# An antibody Fv against ribosomal protein bS18

The target was the bacterial small ribosomal subunit protein bS18: MEETKKEFTPRPERAQRGGRRRRKVCSFCVDKVEAIDYKDVAKLRRYMSERGKILPRRMTGTCAKHQRQLTEAIKRARHVALLPYTAE

The starting Fv, with heavy chain (HC) and light chain (LC) each numbered sequentially, was: VH: QVQLQESGPGLVAPSQSLSITCTVSGFSLTSDAVNWVRQPPGKGLEWLGMIILDGSTYYNSALKSRLSISKDNSKSQVFLKMNSLHTDDTARYYCARLVDGYLDYWGQGTTLTVSS VL: DIVLTQSPASLSASVGETVTITCRASGNLLGDLAWYQQKQGKSPQLLVYSASNLADGVPSRFSGSGSGTQYSLKINSLQPEDFGSYYCQHGYGGRLTFGGGTKLEIK

All structures and binding outcomes here were computed, and none has been measured.

## Step 1: HC V99→G and LC Y92→I

We began with a mutation in each third CDR, and the pair was predicted to be strongly deleterious. In the parent sequence, HC V99 rested against target H79, while LC Y92 hydrogen-bonded to target R45 and covered L83 and P84. Glycine has no side chain and isoleucine no hydroxyl, but the variant could not be placed reliably, so the cause stayed uncertain.

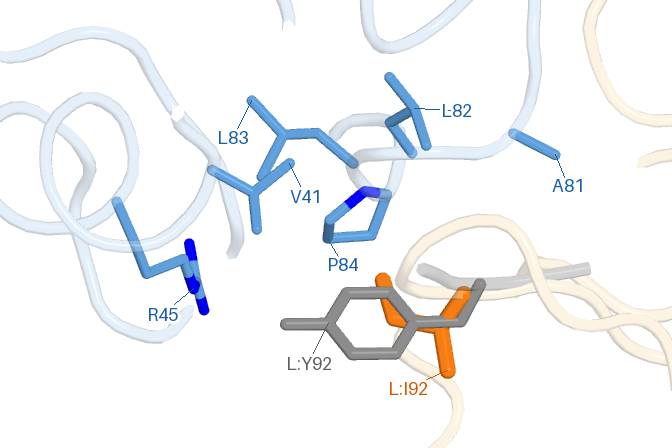
LC Y92→I near target R45, L83 and P84, with the old side chain gray, the new one orange and target residues blue. The close-ups each come from a single predicted structure, whose polar contacts are dashed; a bond that most other predictions lack is treated as absent in the text.

## Step 2: HC I52→R and LC Y92→R

These arginines were also predicted to be strongly deleterious, again leaving the binding geometry unresolved. HC I52, in CDR-H2, had nestled against target Y38, K39 and V80. With K39 beside one mutation and R45 beside the other, charge repulsion was a plausible culprit.

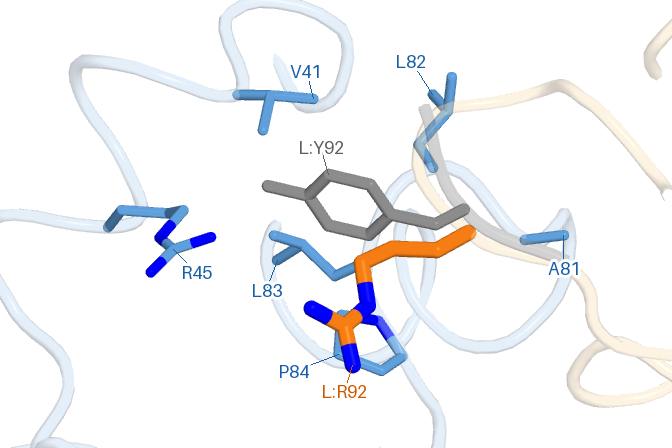
LC Y92→R, laid onto the earlier design's pose, near target R45, L83 and P84.

## Step 3: HC M50→I and LC L96→I

The prediction for this conservative pair was deleterious. Before and after, HC 50 only grazed target V80, and LC 96 only grazed target A81. Nearby, HC L53 gained packing with V80 and HC L98 with A81, while HC D54 lost its hydrogen bond to target Y38. These shifts offered no clear explanation.

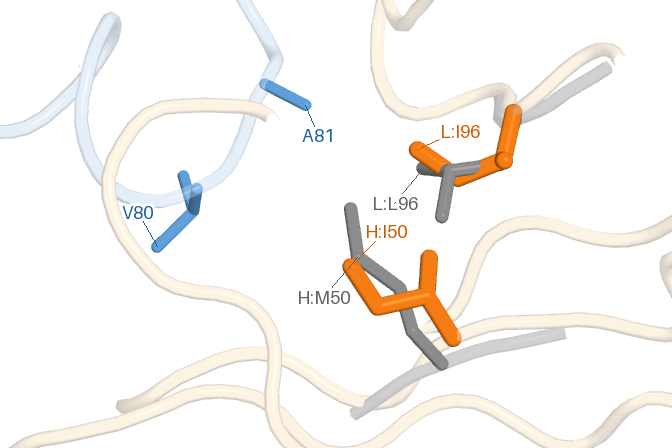
HC M50→I and LC L96→I beside target V80 and A81.

## Step 4: HC V99→T and LC D32→E

Together, these mutations were predicted to be deleterious. The more polar threonine kept little of valine's contact with target H79. In CDR-L1, the longer glutamate still lay against target Y85, but lost aspartate's packing with P84 and its hydrogen bond to the Y85 backbone. The HC D54 bond to target Y38 went too. Similar side chains apparently fitted less snugly.

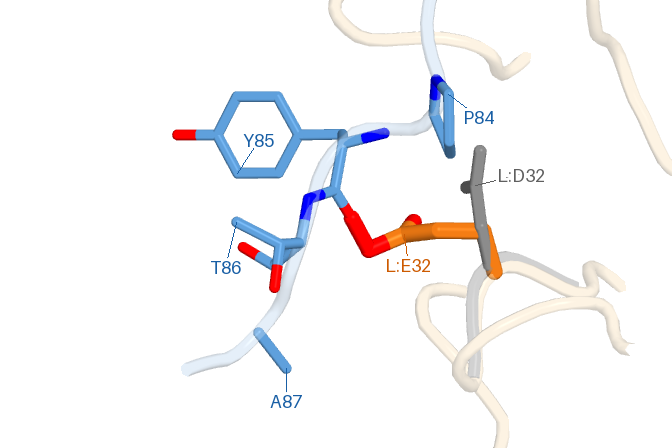
LC D32→E beside target P84, Y85, T86 and A87.

## Step 5: HC S56→T and HC D100→N

This pair was predicted to be beneficial, and it became the parent sequence. In CDR-H2, T56 kept serine's hydrogen bond to target K39 and added packing against it, plausibly through the extra methyl group. In CDR-H3, N100 retained the backbone pairing with target H79 and the contact with Y85, though it gave up aspartate's additional bond to H79.

Notice that the HC D54 bond to target Y38 disappeared here as well, so it seemed dispensable.

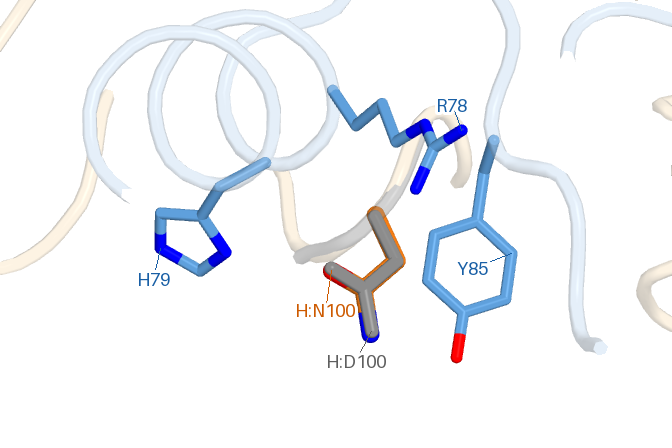
HC D100→N beside target R78, H79 and Y85.

## Step 6: HC V99→G and LC Y92→I

On the new parent sequence, our opening pair was again predicted to be strongly deleterious. This time we could inspect the contacts. HC G99 scarcely reached target H79, and LC I92 held P84 but let go of L83.

HC N100 and G101 gained backbone bonds to H79, and HC L53 met target R76. However, HC S31 lost its bond to H79, HC N100 left target Y85, and LC L30 left target R51. The damage seemed to spread beyond the mutated sites.

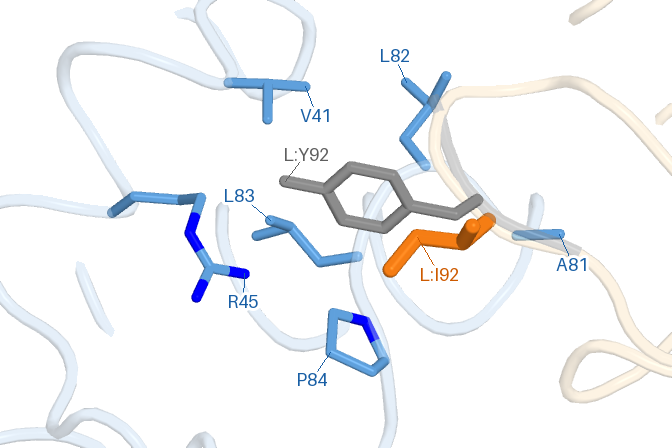
LC Y92→I near target R45, L83 and P84.

## Step 7: HC D32→T, HC G101→L, LC L30→N and LC G91→F

For this set the prediction was strongly deleterious, with no trustworthy complex to examine. HC D32 had hydrogen-bonded to target H79, and LC L30 had leaned on target R51 and P84. Both glycines lay near target A81, where bulky replacements may not have fitted.

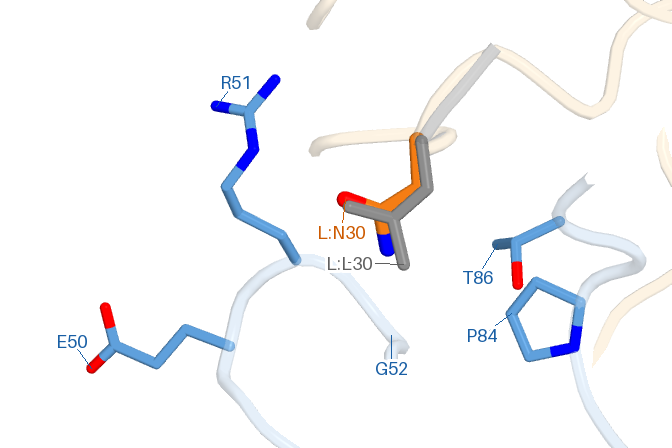
LC L30→N, laid onto the earlier design's pose, near target E50, R51 and P84.

## Step 8: HC V99→G and LC D32→G

Removing both side chains was predicted to be deleterious. HC G99 made only glancing contact with target H79, and LC G32 gave up the packing with target P84 and Y85 and the bond to the Y85 backbone. Backbone pairing with H79 moved from HC N100 to G101. HC L98 gained contact with target A81, but LC G93 lost its backbone bond there. Added flexibility may have unsettled the loops.

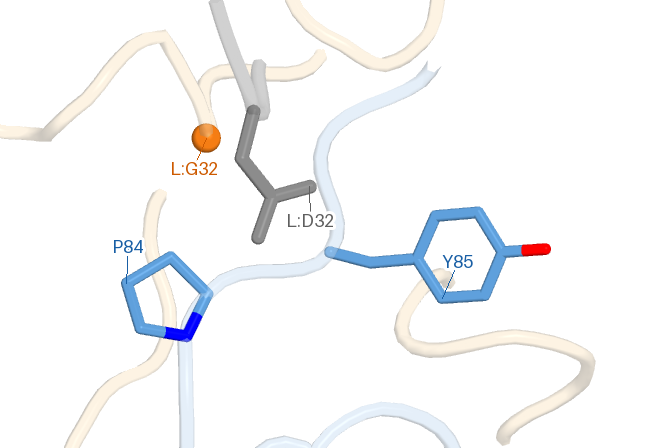
LC D32→G beside target P84 and Y85.

## Step 9: HC T56→D, HC N100→S, LC L29→V and LC R95→I

This combination was predicted to be strongly deleterious and gave no dependable binding mode. It replaced HC T56 at target K39 and HC N100 at H79 and Y85, plus LC residues that merely brushed target P84 and A81. An aspartate near K39 might have looked attractive, but we could not separate its effect from the others.

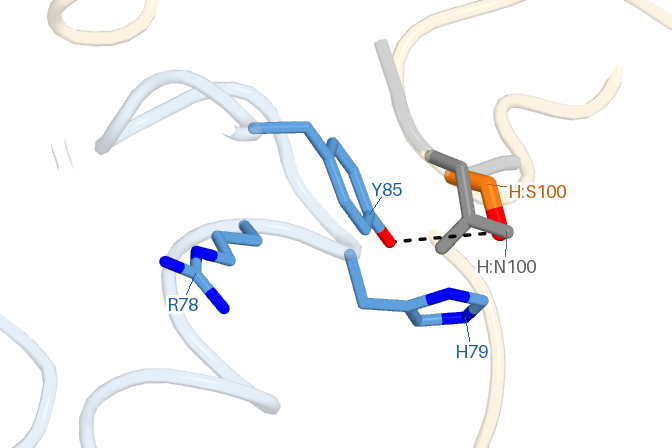
HC N100→S near target R78, H79 and Y85.

## Step 10: HC T56→S, HC N100→Y, HC G101→T and LC Y92→K

Here too, the mutations were predicted to be strongly deleterious, and the Fv's placement was uncertain. Serine removed the methyl group near target K39, while tyrosine and threonine may have crowded CDR-H3 beside H79. Lysine put a charge by the nonpolar target L83 and P84, near R45, echoing the arginine of step 2.

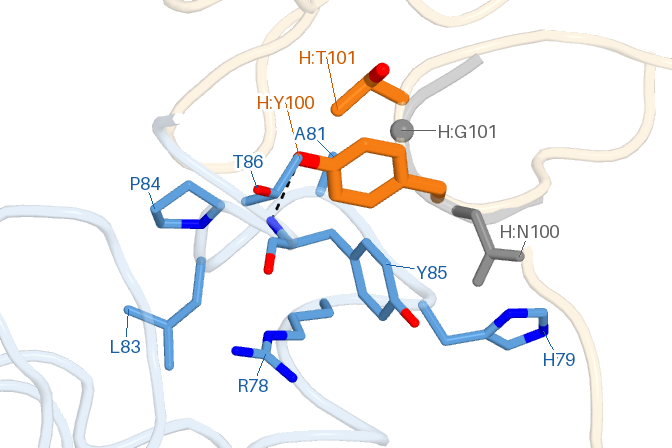
HC N100→Y and G101→T near target R78, H79, A81 and Y85.

## Step 11: HC Y102→R, LC G31→R, LC D32→G and LC Y92→I

Taken together, these mutations were predicted to be beneficial, and all were carried forward. The direct contacts did not explain why. HC R102 just reached target Y85, and LC R31 made no steady contact. LC G32 shed aspartate's interactions, LC I92 packed only with target P84, and LC L30 lost P84.

The gains were backbone bonds from HC N100 and G101 to target H79, but those had appeared in step 6 too. Recall that LC D32→G and Y92→I had each been paired with HC V99→G. Keeping the valine may have mattered, as may the new arginines.

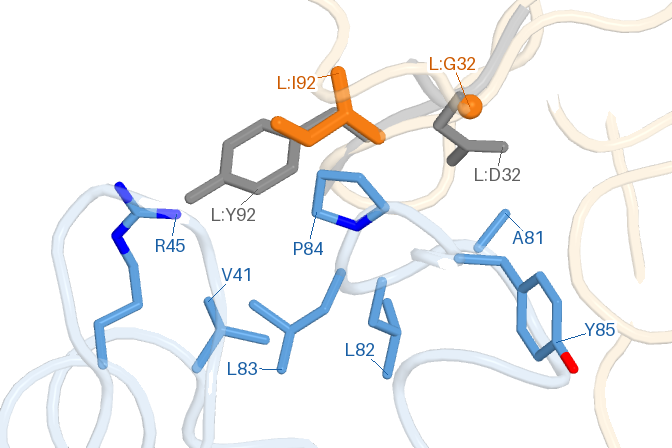
LC Y92→I and D32→G near target R45, L83, P84 and Y85.

## Step 12: LC S50→K and LC G93→Y

The prediction for this pair was beneficial, making it the next parent sequence. In CDR-L3, Y93 kept glycine's backbone bonds to target A81 and L82, while its ring settled against V41 and R45 and its side chain hydrogen-bonded to R45. Tyrosine likely suited this helix because it offers both a flat surface and a polar tip.

In CDR-L2, K50 lay against target Y85, which serine had hardly reached. HC L53, HC D54 and LC L30 gained packing with target R76, K39 and P84, respectively. The costs were the HC T56 bond to K39 and the HC N100 contact with Y85. Either mutation could have driven the gain.

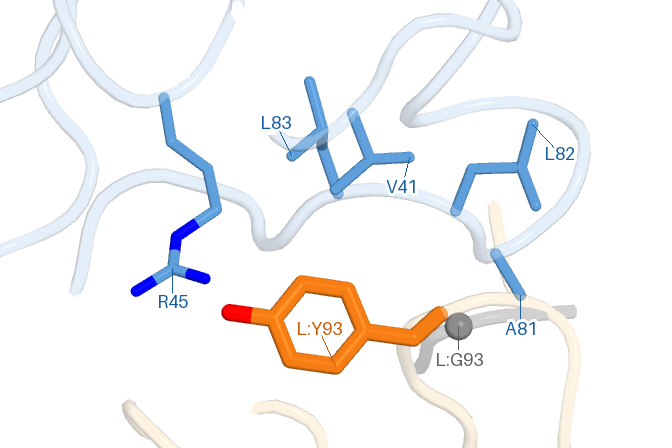
LC G93→Y beside target V41, R45, A81, L82 and L83.

## Step 13: HC A33→L, HC Y58→L, LC G91→A and LC G94→L

These mutations were predicted to be strongly deleterious, and no credible arrangement emerged. HC Y58 had covered target L82, and LC G94 had paired with the A81 backbone. HC A33 and LC G91 sat at the edge of target V80 and A81. Enlarging small residues so close to this segment may have caused crowding.

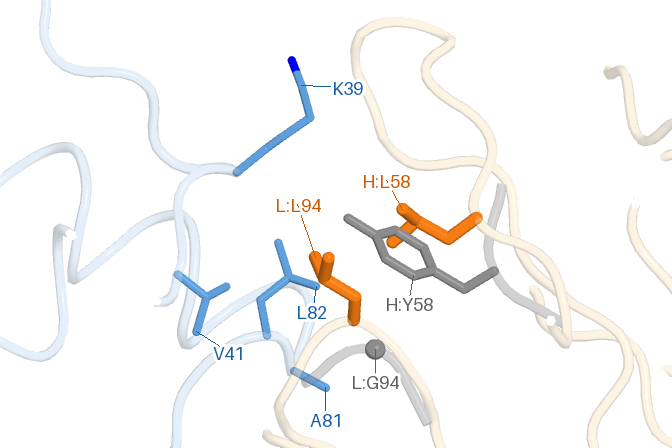
LC G94→L and HC Y58→L near target K39, V41, A81 and L82.

## Step 14: HC I52→R and HC Y58→N

This CDR-H2 pair was predicted to be strongly deleterious. R52 kept target V80 but lost Y38 and K39, and N58 no longer reached L82. Farther away, HC S31 lost its bond to target H79 and LC Y93 let go of R45, although HC D54 regained its bond to Y38. Polar replacements seemed poorly matched to this largely nonpolar patch.

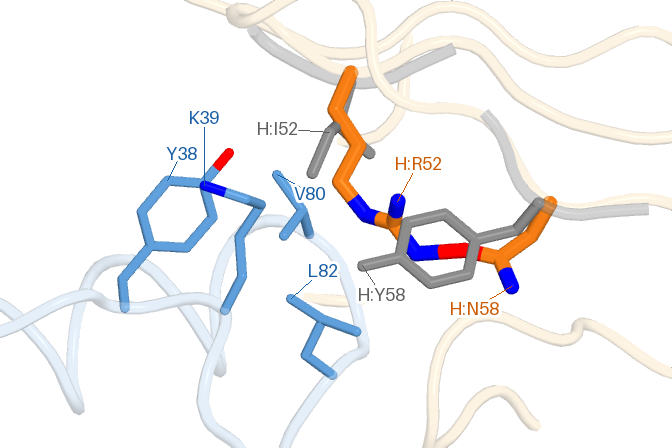
HC I52→R and Y58→N beside target Y38, K39, V80 and L82.

## Step 15: HC S31→N, HC I52→L, HC L53→F and HC N100→D

The set was predicted to be deleterious. N31 lost the backbone bond to target H79, and L52 kept Y38 and V80 but missed K39. F53 added Y38 to its contact with R76, while D100 held H79 and both packed against and hydrogen-bonded to Y85. HC D54 shifted its packing from K39 to Y38, bonding there too, and LC Y93 lost its packing with R45. The new contacts apparently did not repay the losses.

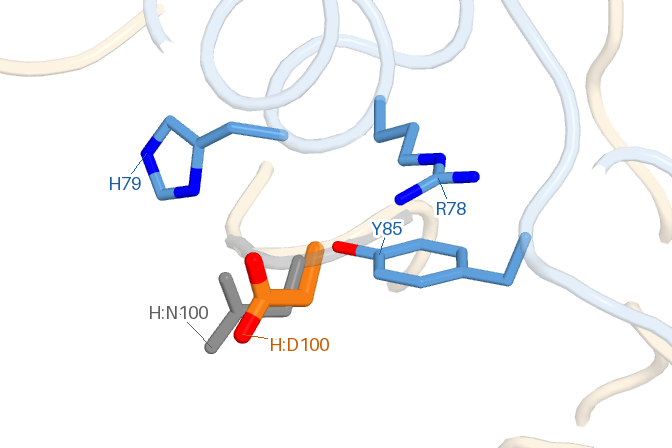
HC N100→D beside target R78, H79 and Y85.

## The resulting Fv

The best design was the parent sequence from step 12, predicted to bind far better than the start, with a confidently modelled interface. It carried HC S56→T, D100→N and Y102→R, and LC G31→R, D32→G, S50→K, Y92→I and G93→Y.

Its sequence was: VH: QVQLQESGPGLVAPSQSLSITCTVSGFSLTSDAVNWVRQPPGKGLEWLGMIILDGTTYYNSALKSRLSISKDNSKSQVFLKMNSLHTDDTARYYCARLVNGRLDYWGQGTTLTVSS VL: DIVLTQSPASLSASVGETVTITCRASGNLLRGLAWYQQKQGKSPQLLVYKASNLADGVPSRFSGSGSGTQYSLKINSLQPEDFGSYYCQHGIYGRLTFGGGTKLEIK

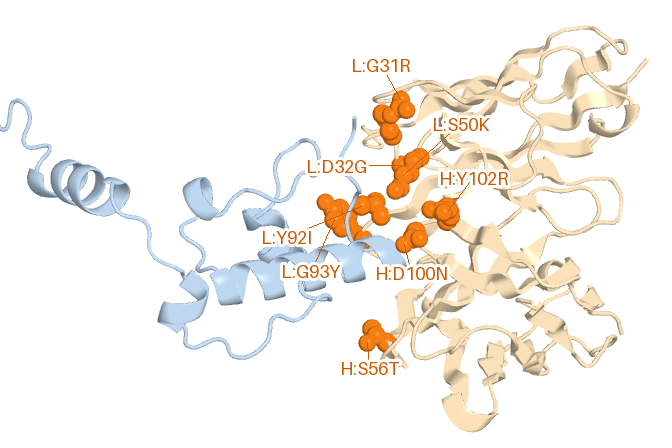
The whole final complex, with the target pale blue, the binder pale orange and side chains that differ from the start as orange spheres.

## What bS18 wants from a binder

Mutations always came in groups, so these preferences remain inferences. The predictions favored surrounding target H79 with hydrogen bonds from HC S31, D32, N100 and G101, supported by valine at HC 99. They favored nonpolar or aromatic side chains along target V80 to P84, supplied by HC I52, Y58 and L98 and LC L30 and I92, with LC 93 and 94 bonding to the target backbone.

Around that core, the favored design placed HC D54 in a salt bridge with target K39 and HC T56 alongside, LC Y93 against V41 and R45, and LC K50 against Y85.

The predictions argued against positive charge at HC 52 or LC 92, against replacing HC V99 or Y58, and against enlarging HC A33, HC G101, LC G91 or LC G94. Added bulk looked most useful at LC 93, where a tyrosine could reach more target surface while preserving the backbone pairing.